# Fitting an antibody Fv to a Chitinophaga DUF2442 protein

The binder covers a patch of strands, loops and helix on a DUF2442 domain-containing protein from Chitinophaga. This surface is rich in acidic side chains, mixed with arginines and a few hydrophobic groups. All complexes here are modeled, and all binding outcomes are predicted from them rather than measured.

Target, possibly one domain of the protein: MKVEQYLIRVTYQGISREIPVKIEFKGEEHKISVDLDGTEICYERDEHDGLRAINHLEDFDPELLYRVGKGILERRP

Starting antibody Fv: VH: QVQLVQSGAEVKKPGASVKVSCKAFGYTYTFDTSHWVRQAPGQGLEWVGWINPYTGDTRYAQKFQGRVTMTRDTSISTAYMELSRLRSDDTAVYYCARRNNQSFNLARFYWGQGTMVTVSS VL: DIQMTQSPSSVSASVGDRVTIACQASQSSSFYLNWYQQRPGKAPQLLIYKINNLQSGVPSRFSGSGSGTDFTLTINSLQPEDFATYYCQQSYNGIYTFGGGTKLEIK

Predicted starting complex, target first:
């Protein structure tokens, strides 16, 4: 198992935040997650080669979840 | 475009159960939370609960805890709501609605056409 | 669950009038105060999300305002198509609550 960890910078409501990203590799599969205020949010590729949060969808502002997904893609397309 | 198509109207007796289906057609239906909202004749909107179709996680309004079960079948893009121990005051139109949680400039719900459930002796 | 109190329950108005609808939440929420319009026999449609943001395609005569627990929908210069029932809606910790509705009728 291999783990990559890094920060992305996300601007939301005029405020920039650094958000921890973790990528876990298990064989040929990988799991993308972020830490938002102590909550682990998992992301997966969608049909448009974008990233979608798959859990905690009702616990956070959709705009924040969207901008985090974009930030992950900008760092690692 | 995204379309939600619900199962047809149902007539039930008190004490029975009803299961309403909501099939999604279109682009974003795998990851969007599915909500259920009901409206009794001449009354306001009442949120019943939601299910995350990917994880299976659910949240229900307190009023419905113990009587509602929400499930899904991702292979056919369909969400379900089952309401048990029906009473006459459960008579309502039941709407499914899906929120596009990943497109912030389109914080819109897509609504089904509604399913009339009538509970009568 | 958050309680939502909406007033008035109905209002009678004429084309061209300005109407204000109030909504009060039992607890403050920072994210999800929305307004919906529902025409008879139709599903609700989102008008305003996150307090004061107009949904795409909604005319500028609609506006939302408020903070904390007190929120307002304002309709300037009513048009015939605006006669409908309006609901506020809030979410907190994943629990959704609608206001009781305001029926806007033609005078």
């Amino acid at each position: 198992m291999k783990v990559e960890q890094y920060l992305i910078r996300v601007t939301y409501q005029g405020i920039s935040r650094e958000i921890p990203v973790k990528i876990e590799f298990k064989g040929e599969e990988h799991k993308i997650s972020v830490d938002l205020d102590g909550t682990e949010i998992c992301y997966e590729r969608d049909e448009h080669d974008g990233l979608r949060a798959i859990n905690h969808l009702e616990d956070f502002d959709p705009e924040l979840l969207y901008r985090v997904g974009k930030g992950i893609l900008e760092r690692r397309p | 475009q995204v379309q939600l198509v619900q199962s047809g109207a149902e007539v039930k007796k008190p004490g029975a159960s009803v299961k309403v289906s909501c099939k999604a057609f279109g682009y974003t239906y795998t990851f969007d939370t599915s909500h259920w909202v009901r409206q009794a004749p001449g009354q306001g909107l009442e949120w019943v609960g939601w299910i995350n179709p990917y994880t299976g996680d659910t949240r229900y309004a307190q009023k419905f805890q113990g009587r509602v079960t929400m499930t899904r079948d991702t292979s056919i893009s369909t969400a379900y709501m089952e309401l048990s121990r029906l009473r006459s005051d459960d008579t309502a139109v039941y709407y499914c609605a899906r929120r596009n949680n990943q497109s912030f400039n389109l914080a819109r719900f897509y609504w089904g056409q509604g399913t009339m459930v009538t509970v009568s002796s | 669950d958050i309680q939502m109190t909406q007033s008035p329950s109905s209002v009678s108005a004429s084309v061209g009038d300005r109407v204000t609808i109030a909504c009060q939440a039992s607890q403050s929420s920072s994210f999800y105060l929305n307004w919906y319009q529902q025409r008879p026999g139709k599903a609700p449609q989102l008008l305003i999300y996150k307090i004061n943001n107009l949904q795409s395609g909604v005319p500028s005569r609609f506006s939302g305002s408020g903070s904390g627990t007190d929120f307002t929908l304002t309709i300037n210069s009513l048009q015939p198509e605006d006669f409908a029932t309006y609901y506020c809606q809030q979410s907190y910790n994943g629990i959704y609550t609608f206001g009781g509705g305001t029926k806007l009728e033609i005078k």

Binder residues are marked heavy or light, and unmarked residues belong to the target. Numbering is sequential along each chain and follows no antibody scheme.

## Heavy T to R at position 28

Heavy T28, in CDR-H1, has no lasting contact with the target. Which way does binding move with R here?

Predicted binding improves, and this mutant becomes the running best. Heavy R28 only grazes R45 and E47, so the benefit may come from bringing positive charge near an acidic surface.

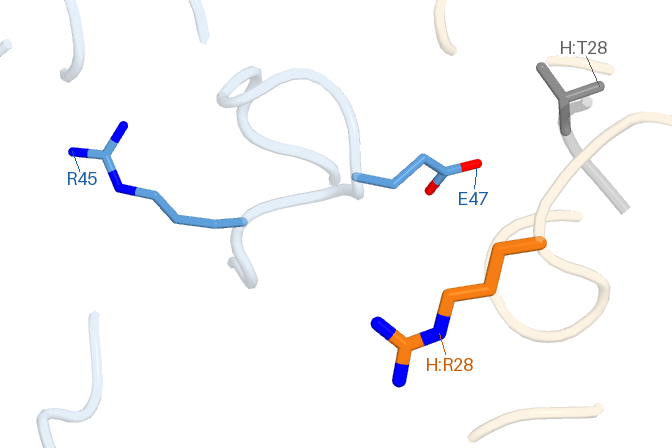
Heavy T to R at position 28 near R45 and E47, with the old side chain (gray) overlaid on the pose of the new (orange) and target residues in blue. Each close-up shows one of several predicted models, with close polar atoms joined by dashes; the text goes by what most predictions agree on, which may be fewer bonds.

## Heavy T to K at position 33 and light F to H at position 31

Heavy T33 rests against E58 and hydrogen-bonds to it, while light F31 brushes D61. Does this mutant lose or gain affinity?

It loses a great deal of predicted affinity and is set aside. No reliable pose emerges. K may be too long for the space beside E58 despite its complementary charge, but the two replacements cannot be judged separately.

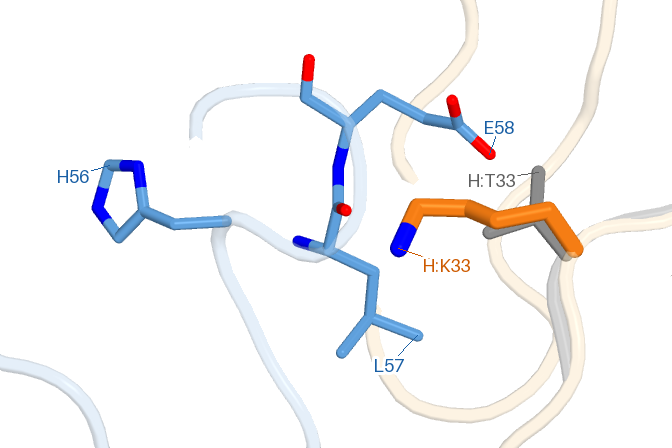
Heavy T to K at position 33, overlaid on the earlier pose near H56, L57 and E58.

## Heavy D to I at position 32 and light Y to F at position 32

Heavy D32 forms a salt bridge with R52, and light Y32 lies against D61. Do these replacements reduce affinity?

Yes, predicted affinity falls sharply, and neither is kept. The mutant cannot be placed with confidence. Losing the charge that pairs with R52 is a plausible cause, although the missing light-chain hydroxyl could contribute.

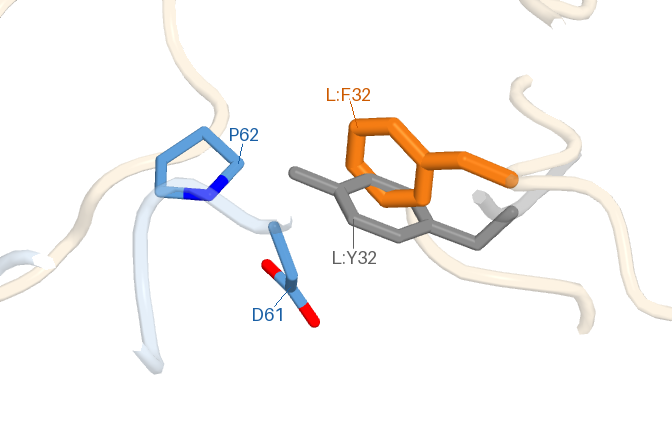
Light Y to F at position 32, overlaid on the earlier pose near D61 and P62.

## Heavy Y to H at position 27

Heavy Y27 hydrogen-bonds to H48 in the starting design but only skims E47 in the running best. In which direction does H shift binding?

Predicted binding deteriorates greatly, so Y stays. There is no trustworthy pose, and the faint contact with E47 does not explain so large a loss. The larger ring may help shape CDR-H1.

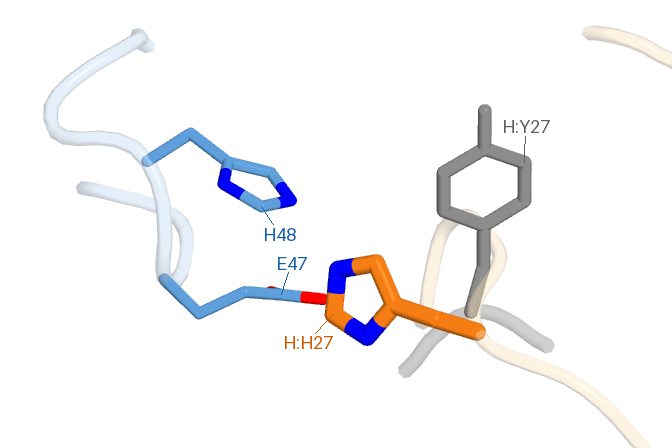
Heavy Y to H at position 27, overlaid on the earlier pose near E47 and H48.

## Heavy F to R at position 31 and Q to L at position 102

Heavy F31 lies across E44, D46, R52 and I54. Heavy Q102, in CDR-H3, touches R52 and hydrogen-bonds to D46. Is affinity lost or gained when both are replaced?

The mutant is predicted to lose affinity and is dropped. Heavy R31 makes a salt bridge with E47, bonds to the R45 backbone and touches D46, but also presses its charge close to R52. Heavy L102 still meets R52 without bonding to D46. Repulsion, the missing bond or both may outweigh the new contacts.

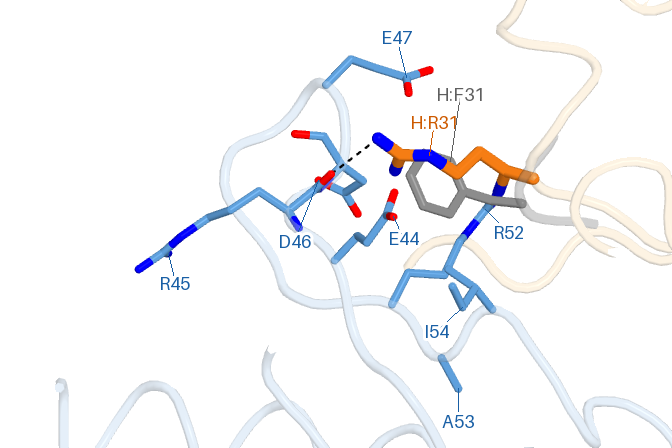
Heavy F to R at position 31 among E44, R45, D46, E47, R52 and I54.

## Heavy N to L at position 101

Heavy N101, in CDR-H3, makes glancing contact with R52, A53, L57, P62 and Y66. Does L reduce affinity?

Yes, computed affinity drops, and the running best stands. Heavy L101 settles against P62, while heavy F31 loses touch with D46. A hydrophobic side chain of this size may be a poor match for a partly polar site.

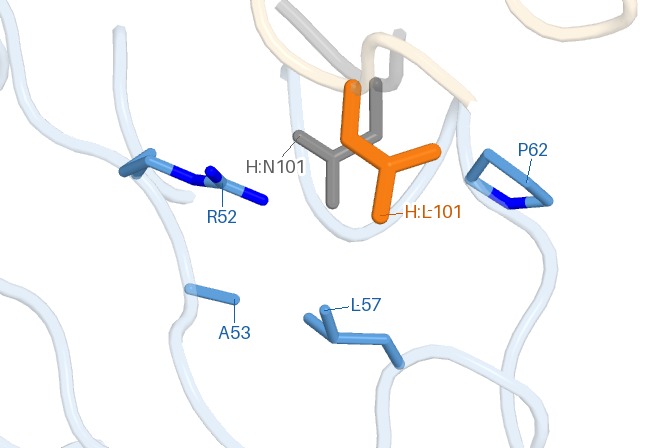
Heavy N to L at position 101 near R52, A53, L57 and P62.

## Heavy F to N at position 31

The ring of heavy F31, in CDR-H1, covers E44, D46, R52 and I54. Which way does binding go with the smaller, polar N?

Predicted binding deteriorates severely, so F remains. The mutant has no dependable pose. N probably cannot supply the broad face that F offers to I54 and to the carbon portions of the charged side chains.

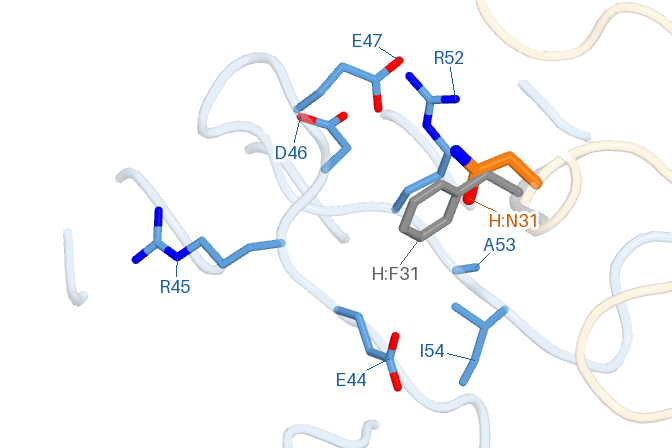
Heavy F to N at position 31 near E44, D46, R52 and I54.

## Heavy N to T at position 101 and A to G at position 107

Heavy N101 sits loosely among R52, A53, L57, P62 and Y66, and heavy A107 makes no consistent target contact. Does this CDR-H3 mutant lose or gain affinity?

It gains predicted affinity, and both replacements join heavy R28 in the running best. Heavy T101 hydrogen-bonds to R52, heavy S103 now meets Y66, and heavy G107 still has no stable partner. The new bond may help, or G may let the loop settle differently. This mutant cannot apportion the credit.

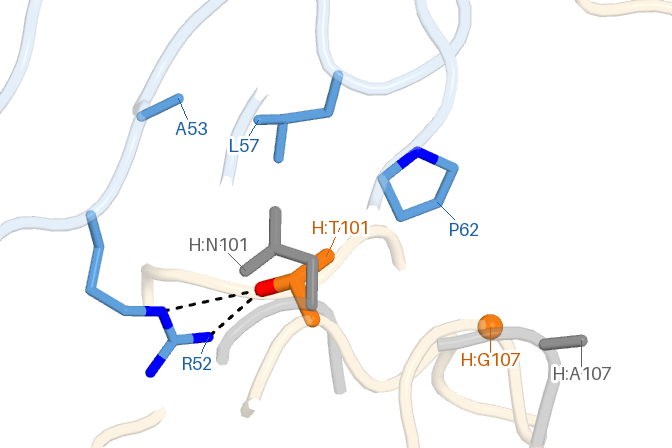
Heavy N to T at position 101 and A to G at position 107, with R52, A53, L57 and P62.

## Heavy F to N at position 31, alongside heavy T101 and G107

Heavy F31 still spans E44, D46, R52 and I54. With CDR-H3 changed, does N reduce affinity?

Yes, predicted affinity again falls steeply, and F is retained. Heavy N31 bonds to the A53 backbone, but R52 loses both its salt bridge with heavy D32 and its hydrogen bond with heavy T101. This suggests that the ring also holds R52 in place for other partners.

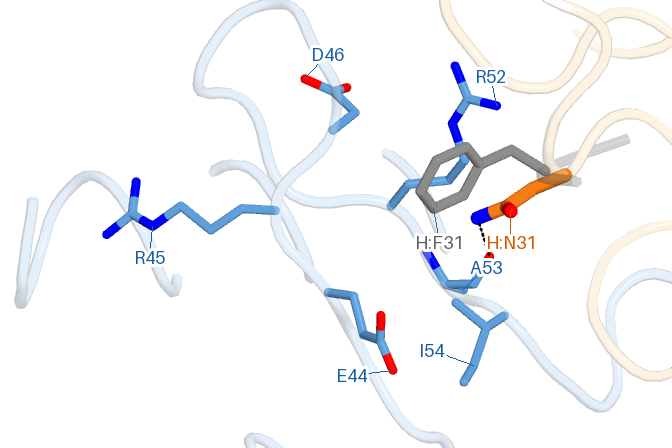
Heavy F to N at position 31 beside E44, D46, R52, A53 and I54.

## Heavy Y to G at position 54

Heavy Y54, in CDR-H2, leans on E44 and I54 and hydrogen-bonds to E44. How does binding change without this side chain?

Modeled binding deteriorates, and Y stays. Heavy G54 makes no lasting contact, and light Y32 loses a hydrogen bond to the D61 backbone. Heavy R28 gains a salt bridge with E44 and light F31 reaches F60, but these apparently do not make up for the losses.

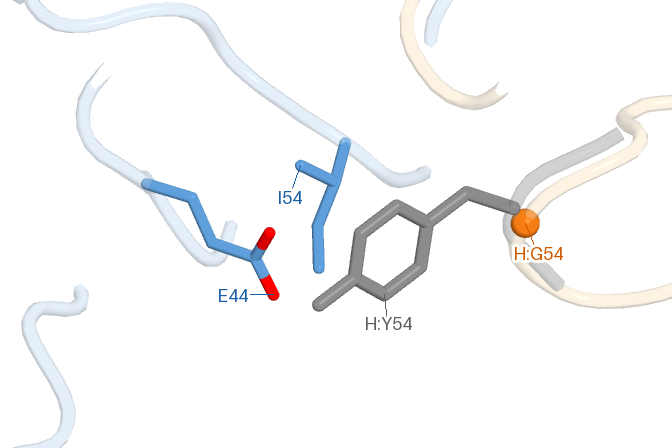
Heavy Y to G at position 54 beside E44 and I54.

## Heavy T to L at position 101 and light Y to F at position 32

Heavy T101 hydrogen-bonds to R52. Light Y32, in CDR-L1, touches D61 and bonds to its backbone. Do the replacements bring a loss or a gain in affinity?

The prediction is a loss, and neither carries forward. Heavy L101 contacts P62, which heavy R99 no longer reaches, and light F32 remains against D61. Both hydrogen bonds disappear with the hydroxyl groups, and either could matter.

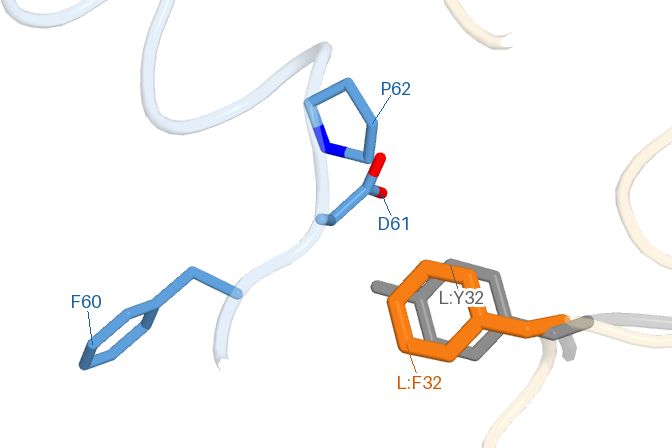
Light Y to F at position 32 near F60, D61 and P62.

## Heavy T to L at position 101

Here only heavy T101, the hydrogen-bond partner of R52, changes. Does L alone reduce affinity?

Yes, it lowers predicted affinity, so T stays. Heavy L101 lies against L57 and P62 but cannot hydrogen-bond through its side chain. Since L trails both N and T, the site seems to prefer a compact polar residue.

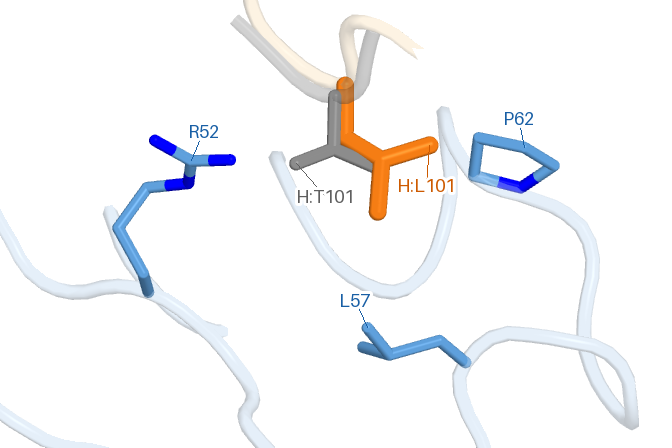
Heavy T to L at position 101 near R52, L57 and P62.

## Light K to R at position 50

Light K50, in CDR-L2, forms salt bridges with D61 and E63. In which direction does R move binding?

Predicted binding deteriorates, and K is kept. Light R50 makes the same two salt bridges, so the contacts do not explain the result. Its broader charged group may fit less comfortably.

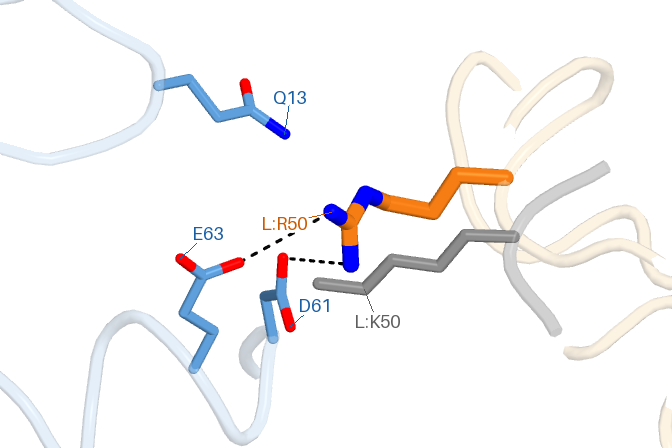
Light K to R at position 50 near Q13, D61 and E63.

## Heavy T to M at position 33

Heavy T33, in CDR-H1, touches E58 and hydrogen-bonds to it. Does the M mutant lose or gain affinity?

It is predicted to lose heavily and is discarded. Heavy M33 contacts L57 and E58 without the hydrogen bond. E58 also loses its bond with heavy H35 and its salt bridge with heavy R99, which leaves P62 too. A long side chain probably disrupts this polar cluster, consistent with the earlier mutant carrying K here.

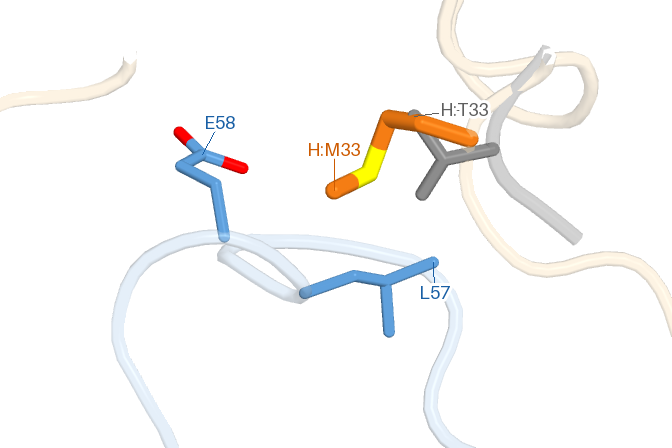
Heavy T to M at position 33 beside L57 and E58.

## Heavy L to I at position 106

Heavy L106, in CDR-H3, rests on the helical residues P62, E63 and Y66. Does I reduce affinity?

No, it raises predicted affinity, and this mutant becomes the running best. Heavy I106 touches the same residues, leaving the gain unexplained by contacts alone. Branching nearer the backbone may give a snugger fit against the helix.

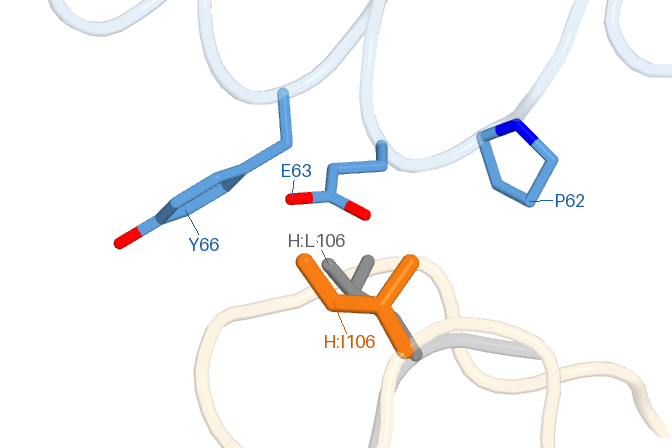
Heavy L to I at position 106 beside P62, E63 and Y66.

## What the target asks of a binder

The best design overall carries four heavy-chain replacements: T to R at position 28, N to T at position 101, L to I at position 106 and A to G at position 107. Its predicted binding is far better than that of the start, and its modeled interface is moderately confident.

Final design: VH: QVQLVQSGAEVKKPGASVKVSCKAFGYRYTFDTSHWVRQAPGQGLEWVGWINPYTGDTRYAQKFQGRVTMTRDTSISTAYMELSRLRSDDTAVYYCARRNTQSFNIGRFYWGQGTMVTVSS VL: DIQMTQSPSSVSASVGDRVTIACQASQSSSFYLNWYQQRPGKAPQLLIYKINNLQSGVPSRFSGSGSGTDFTLTINSLQPEDFATYYCQQSYNGIYTFGGGTKLEIK

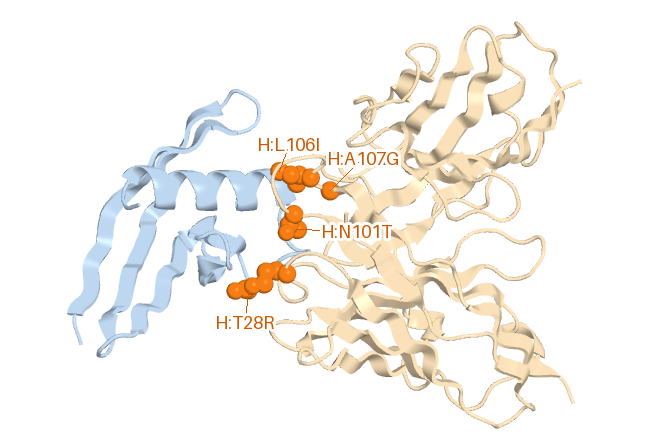
The final complex, with the target pale blue, the binder pale orange and side chains that differ from the start as orange spheres.

On the target's strands, the predictions favor aromatic cover from heavy F31 and Y54, with acidic heavy D32 and small, polar heavy T101 engaging R52. Around E58 they favor a short hydrogen-bonding residue at heavy 33, leaving room for heavy H35, W50 and R99 and light Y96. At the helix they favor branched, hydrophobic heavy I106, with light K50 pairing with D61 and E63. At the rim, they prefer Y at heavy 27 and positively charged R at heavy 28.

The predictions disfavor long side chains at heavy 33, L at heavy 101, R at light 50 and loss of the ring at heavy 31 or 54. On this acidic surface, added positive charge appears useful only where it has room and stays clear of R52.